User: The target is the CBM-cenC domain-containing protein from Candidatus Desantisbacteria.

Target sequence: MIIPVFLIIAGLLTNGGFEEGKEAPAGWRVGTVGDVSGKVRWGKNIVFDNKISESGRSLKFLMNEPASEFSSIAANEGFGFESDLIPVEYGRKYLISADVRGEGKRPGAPLPSVIIFVKGFKDDPVKGKVMVYQFQMDCELKKPGEWKHFESDFTIPKETIKEVKVVLYAYYPAGIVWFDNVALEEIKGE

Starting minibinder: GKYRTILYVLKLADGNTIEITQVINLDDPSDTEIEAKLFDPDGKEIPLDLTPYIMRRIYIALSN

Computed backbone of the complex, before any changes:
């Protein structure tokens, strides 16, 4: 019996393929970390792309807007898009993965920089959720218009970390970045 | 004594990893240091040169 190749990945991250939600993807929101992207908005700067995707539709960062010679995307003014909080356990090993595609502002221009953060949070009785750990995976794009798969493992290093958040981040230079098939999975047996 | 807690792990595009650790002097908590170490893909510590590229990656991690 030959089983068709379609994979239902029952990962820890909800809606990493961006198929759910009419206006914005369910379980995701524009990032507010660093307050550097106060001008970044869903529906203007971050949108769905129904034509360019690895599967179904993808998430698209339009980093050419506003269209200016220097771009509004400085190193500290990147676009961020954040997941819901995801329960994790101390000492367990996880795999973060995503498909990423980029285009420069014009032919021959350098591609945007892309990083995926996994931020670890503790519960504080006064401050609420407090970030106490961050793993990041550099997603270097070398060829425009080509989907590239990135993955990396990491371990939760502190007992106080109860939840993580996945952040899709792109910054200088200006251009377009697509994300699809974002997943967080536990690696068992290690 | 000193208390060490890892804050950031930066998996770089070349496969090297930067670990950023907070070191708190328990005898003088105002004496807090940040330590950065570089490791190759096999986990072996290698010299960390503070090139503009490395400094920018650290800056982005600390800013987010």
């Amino acid at each position: 019996m030959i089983i068709p190749v379609f994979l239902i990945i029952a990962g820890l991250l909800t809606n990493g393929g961006f198929e759910e939600g009419k206006e914005a993807p369910a379980g995701w929101r524009v990032g507010t970390v660093g307050d550097v992207s106060g001008k970044v908005r869903w529906g203007k700067n971050i949108v769905f792309d129904n034509k360019i995707s690895e599967s179904g539709r993808s998430l698209k960062f339009l980093m050419n807007e506003p269209a200016s010679e220097f771009s509004s995307i400085a190193a500290n003014e990147g676009f961020g898009f954040e997941s819901d909080l995801i329960p994790v356990e101390y000492g367990r090993k996880y795999l973060i993965s995503a498909d990423v595609r980029g285009e420069g502002k014009r032919p021959g221009a350098p591609l945007p920089s892309v990083i995926i953060f996994v931020k670890g949070f503790k519960d504080d009785p006064v401050k609420g959720k407090v970030m106490v750990y961050q793993f990041q995976m550099d997603c270097e794009l070398k060829k425009p218009g080509e989907w590239k798969h990135f993955e990396s493992d990491f371990t939760i290093p502190k007992e106080t970390i109860k939840e993580v958040k996945v952040v899709l981040y792109a910054y200088y230079p200006a251009g377009i970045v697509w994300f699809d098939n974002v997943a967080l999975e536990e690696i068992k047996g290690e | 004594g000193k208390y060490r807690t890892i804050l950031y792990v930066l998996k770089l595009a070349d496969g090297n990893t930067i670990e950023i650790t907070q070191v708190i002097n328990l005898d003088d908590p105002s004496d807090t240091e940040i330590e950065a170490k570089l490791f190759d893909p096999d986990g072996k510590e290698i010299p960390l040169d503070l090139t503009p590229y490395i400094m920018r990656r650290i800056y982005i991690a600390l800013s987010n």

Model: All structures and outcomes here are computed predictions, untested by experiment.

User: In the binder's first strand, L10 touches target Q136 and L12 grazes D138, while the binder's terminal N64 meets target F117, K119 and Y169. How is binding affected by L10Y+L12A+N64V?

Model: Hardly at all, by prediction, so the starting design remains the baseline. Y10 hydrogen-bonds to target D138, V64 adds target V33, and A12 has no steady contact. Contacts also shift near the strand's start, so gains and losses may cancel.

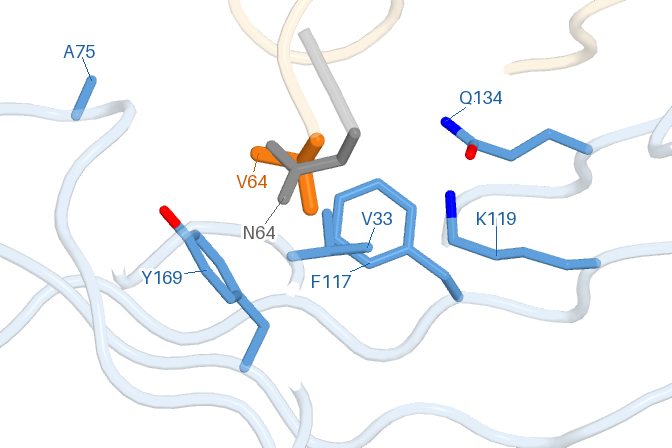
N64V near target V33, F117, K119 and Y169, with the old side chain gray, the new one orange and target residues blue. Only one of the repeated predictions is pictured each time, with dashes for its possible hydrogen bonds; the text follows the consensus of the predictions, so the two can differ.

User: Binder V9 pairs backbones with target Q134 and Q136 and rests against Y133 and F135. Binder L10 touches Q136, and helix residue I60 meets target I115, F117 and Y171. Is V9M+L10H+I60T stronger or weaker than the baseline?

Model: Much weaker in prediction, with no reliable placement. Methionine favors strands less than valine, and threonine offers less hydrophobic surface than isoleucine; either could contribute.

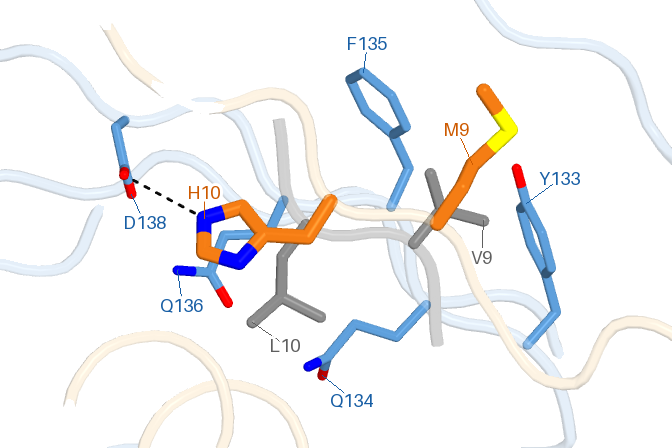
V9M and L10H beside target Y133 through Q136 and D138.

User: Suppose someone swaps in V9A+R57W+N64I. Besides binder V9 and N64, this changes helix residue R57, which salt-bridges target D138 and hydrogen-bonds to Y171. Is that an upgrade?

Model: No, a large predicted downgrade, without a dependable pose. Lost strand packing or tryptophan's bulk might explain it, but the replacements can't be separated.

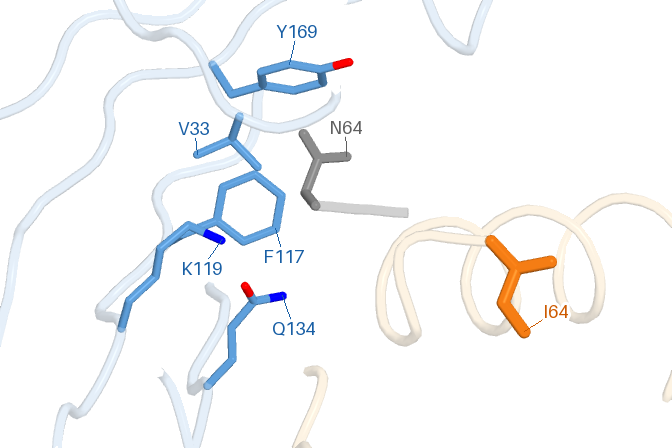
N64I overlaid on the earlier pose, near target F117, K119 and Y169.

User: Binder strand residue K11 lies against target F135, pairs backbones with Q136 and D138, and hydrogen-bonds to S152. How does K11H affect binding?

Model: Very negatively, the model predicts, and the binder has no settled position. Histidine is shorter and mostly neutral, so it probably cannot both cover F135 and reach the polar groups beyond.

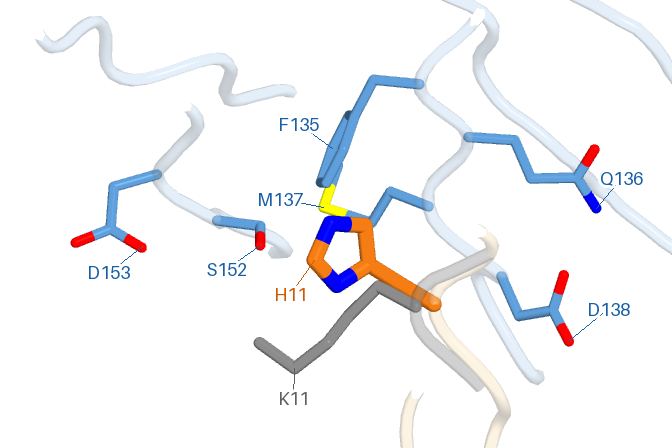
K11H overlaid on the earlier pose, near target F135, S152 and D153.

User: Binder V9 and K11 both touch target F135, and I60 sits by Y171. Is V9A+K11L+I60M stronger or weaker?

Model: Far weaker, as modelled, and its placement is uncertain. Leucine lacks lysine's charged tip and alanine covers less surface, though no single cause is isolated.

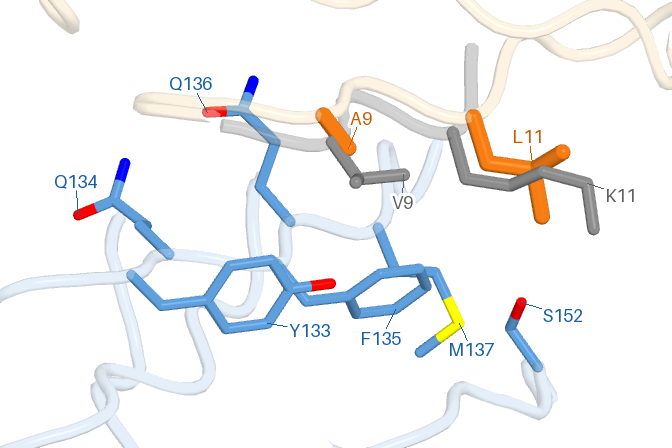
K11L and V9A overlaid on the earlier pose, near target Y133, F135 and S152.

User: Y59, in the binder's helix, only brushes target N76. Would Y59E be an upgrade?

Model: Yes, a large predicted upgrade, and it becomes the baseline. E59 makes no steady target contact. Binder R4 and I6 gain target V130 and V132, respectively, while I6 leaves Y133 and P157. Similar shifts accompanied the first mutant, so the contacts don't explain the gain.

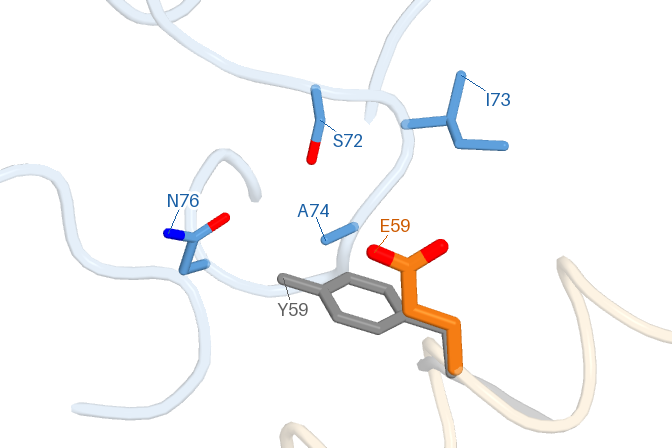
Y59E near target S72, I73, A74 and N76.

User: Binder K11 reaches target S152, helix residue Y53 grazes target D138, and N64 now meets target V33, F117 and K119. How is binding affected by K11R+Y53N+N64H?

Model: Positively, in the prediction, and these replacements join Y59E in the baseline. R11 keeps the F135 contact and strand pairing, trading S152 for a salt bridge and a hydrogen bond with target D153. H64 adds packing and a hydrogen bond with target Y169, while N53 has no steady contact. Both R11 and H64 plausibly help, but neither can claim the credit.

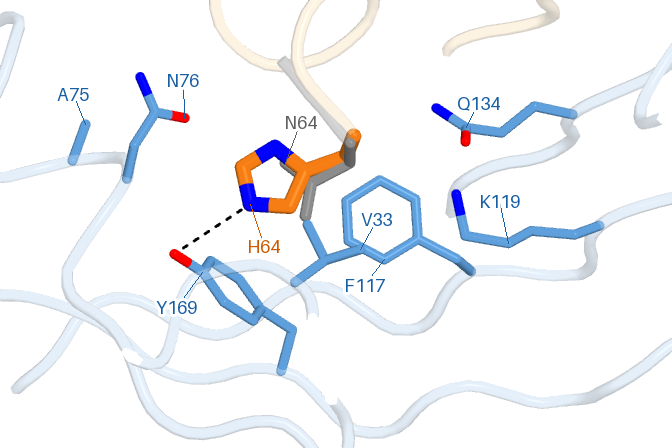
N64H among target V33, F117, K119 and Y169.

User: Binder strand residue Y8 touches target M131 and Q134, R11 bridges to D153, and helix residue S63 skims target V33 and N76. Is Y8E+R11S+S63D stronger or weaker?

Model: Predicted to be much weaker, with no trustworthy pose. Serine cannot supply the salt bridge, which may matter, although removing the tyrosine ring and adding two acids could also hurt.

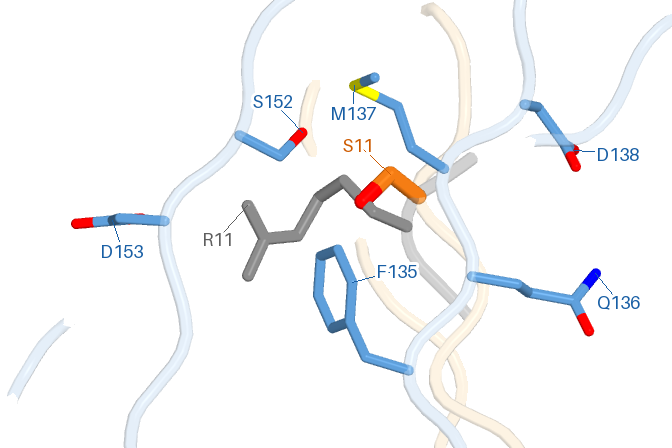
R11S overlaid on the earlier pose, near target F135 and D153.

User: Binder helix residue R57 salt-bridges target D138. Suppose it becomes R57Q: an upgrade?

Model: No, more of a wash in prediction, so R57 stays. Q57 hydrogen-bonds to target Q136 and D138, while binder R56 gains target Y171 and I60 gains I115 and F117. Together these seem to compensate for the salt bridge.

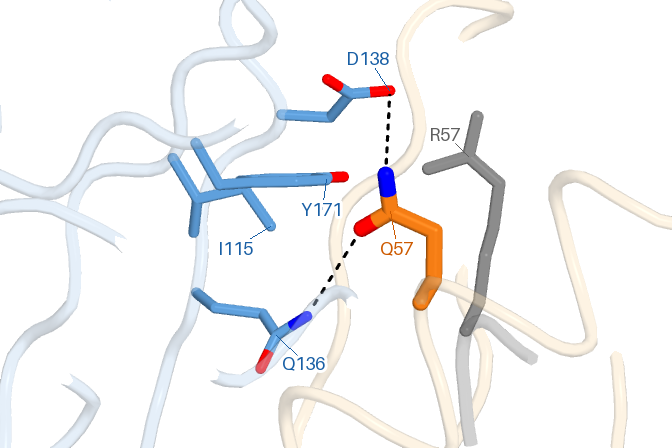
R57Q near target Q136, D138 and Y171.

User: Binder strand residue R4 touches target V130 and V132. Binder L7 pairs backbones with V132 and Q134 and nestles against Y133 and P157, and I60 contacts Y171. What does R4K+L7I+I60A do to binding?

Model: Predicted binding drops sharply, and no clear pose emerges. Isoleucine's different branching might fit poorly, or alanine might leave a gap beside Y171.

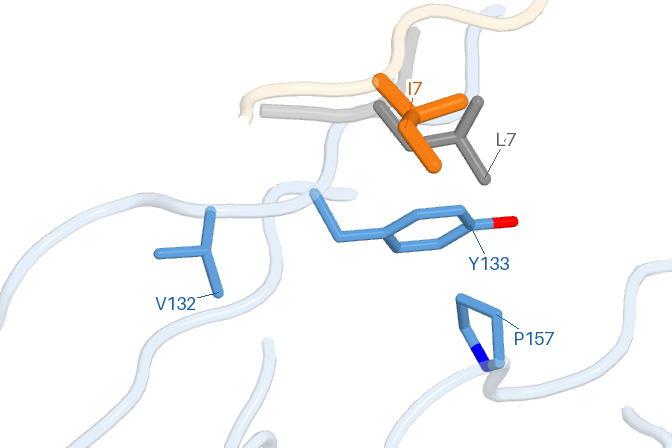
L7I overlaid on the earlier pose, near target V132, Y133 and P157.

User: Binder R11 spans target F135 and D153. Is R11E stronger or weaker?

Model: Far weaker, by prediction, with no credible placement. Glutamate would probably repel D153. With K11H, this suggests the position needs a long, positively charged side chain.

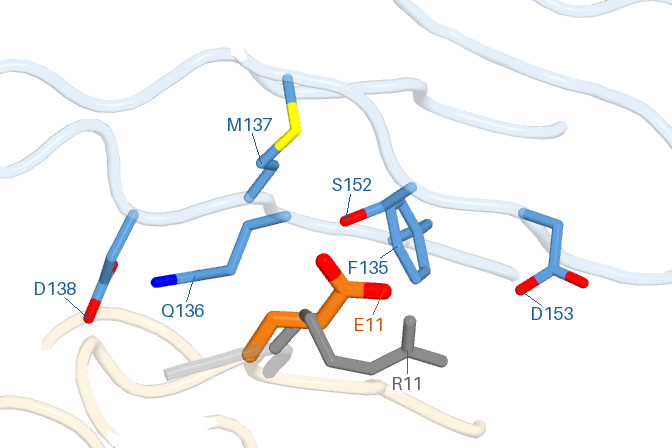
R11E overlaid on the earlier pose, near target F135 and D153.

User: Binder R4 touches target V130 and V132, close to the like-charged K127. Would R4L be an upgrade?

Model: No, the modelled binding is about level, and R4 stays. L4 keeps only V130, so relief from repulsion may offset the lost V132 contact.

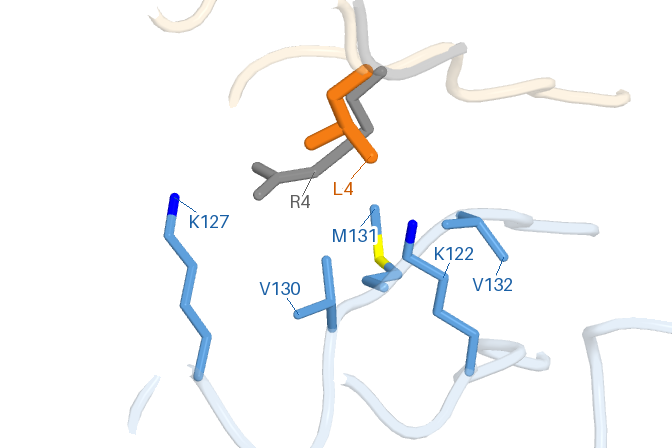
R4L near target K127, V130 and V132.

User: Binder L10 touches target Q136, L12 grazes D138, and loop residue A13 meets target E140. How is binding affected by L10G+L12M+A13T?

Model: Very negatively, as computed. T13 gains D138 and a hydrogen bond to E140, but G10 scarcely reaches Q136 and M12 only skims D138. Glycine may loosen the strand, though that effect isn't isolated.

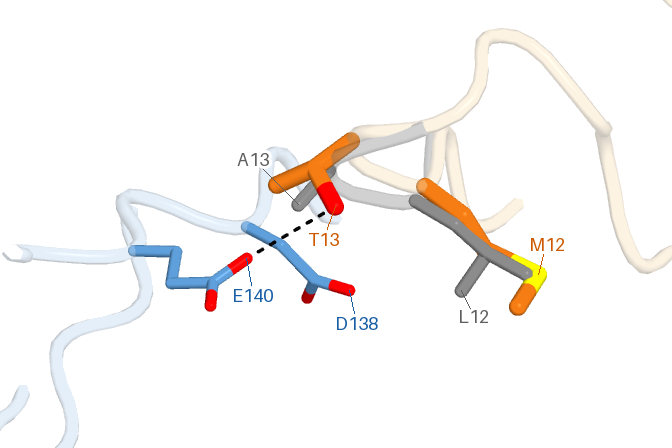
A13T and L12M beside target D138 and E140.

User: Binder L7 rests against target Y133 and P157, L10 touches Q136, and helix residue E59 has no steady partner. Is L7V+L10Q+E59D stronger or weaker?

Model: Much weaker in the model. V7 keeps its backbone pairing but loses both side-chain contacts, and binder R11 loses its backbone bond with Q136. Q10 still touches Q136, and D59 grazes target S72. Valine may be too short, but the other replacements could contribute.

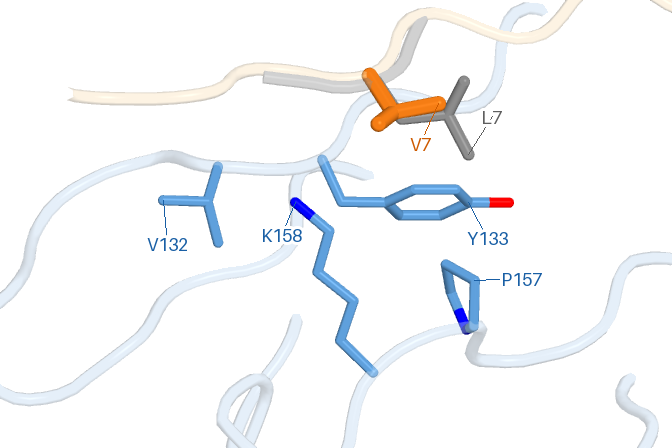
L7V near target V132, Y133 and P157.

User: Binder strand residue I6 touches target V132, Y8 meets M131 and Q134, and helix residue R56 has no steady contact. Would I6V+Y8F+R56Y be an upgrade?

Model: No, a steep predicted downgrade, with no reliable pose. The strand replacements are chemically mild, and the baseline's contacts don't explain such a drop.

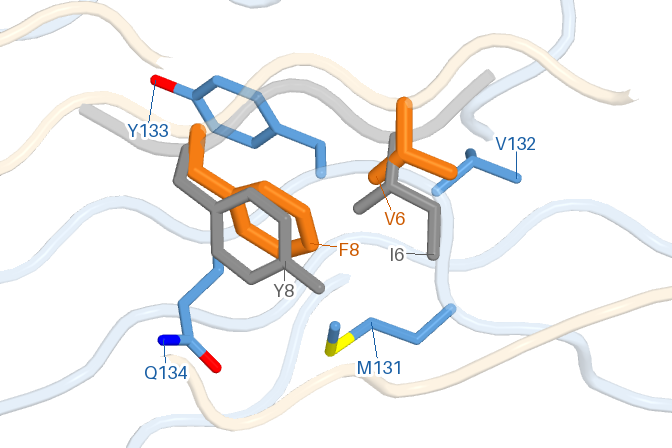
I6V and Y8F overlaid on the earlier pose, near target M131, V132 and Q134.

User: Which design is best overall?

Model: The one carrying K11R+Y53N+Y59E+N64H, with a confidently modelled interface and far better predicted binding than the start.

Final sequence: GKYRTILYVLRLADGNTIEITQVINLDDPSDTEIEAKLFDPDGKEIPLDLTPNIMRRIEIALSH

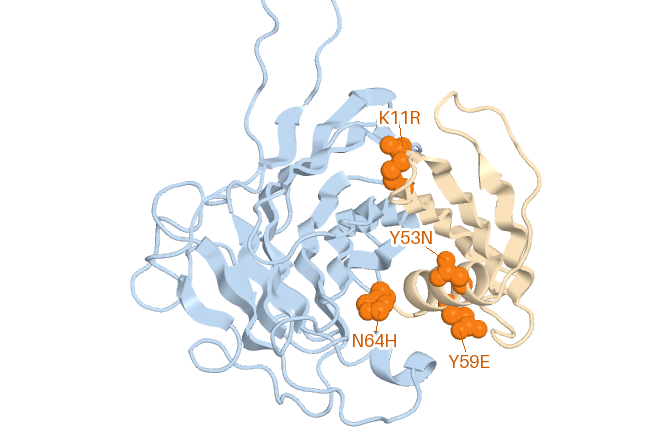
The final complex, with the target pale blue, the binder pale orange and changed side chains as orange spheres.

User: What does this target want from a binder?

Model: The predictions favor a strand, binder positions 7 to 11, pairing with target V132 through D138. Position 11 favors lysine or arginine, long enough to cross target F135 toward S152 or D153; avoid histidine or glutamate there. Leucine at 7 and valine at 9 supply hydrophobic contact with target Y133, P157 and F135. Keeping them, tyrosine at 8 and isoleucine at 60 looks prudent, as does avoiding glycine in the strand, although that evidence comes only from combined replacements.

In the binder's helix, position 57 accepts arginine or glutamine facing target D138, and glutamate is strongly favored over tyrosine at 59 despite lacking a steady contact. Histidine at 64 appears to suit target F117 and Y169, offering both a ring and a hydrogen bond.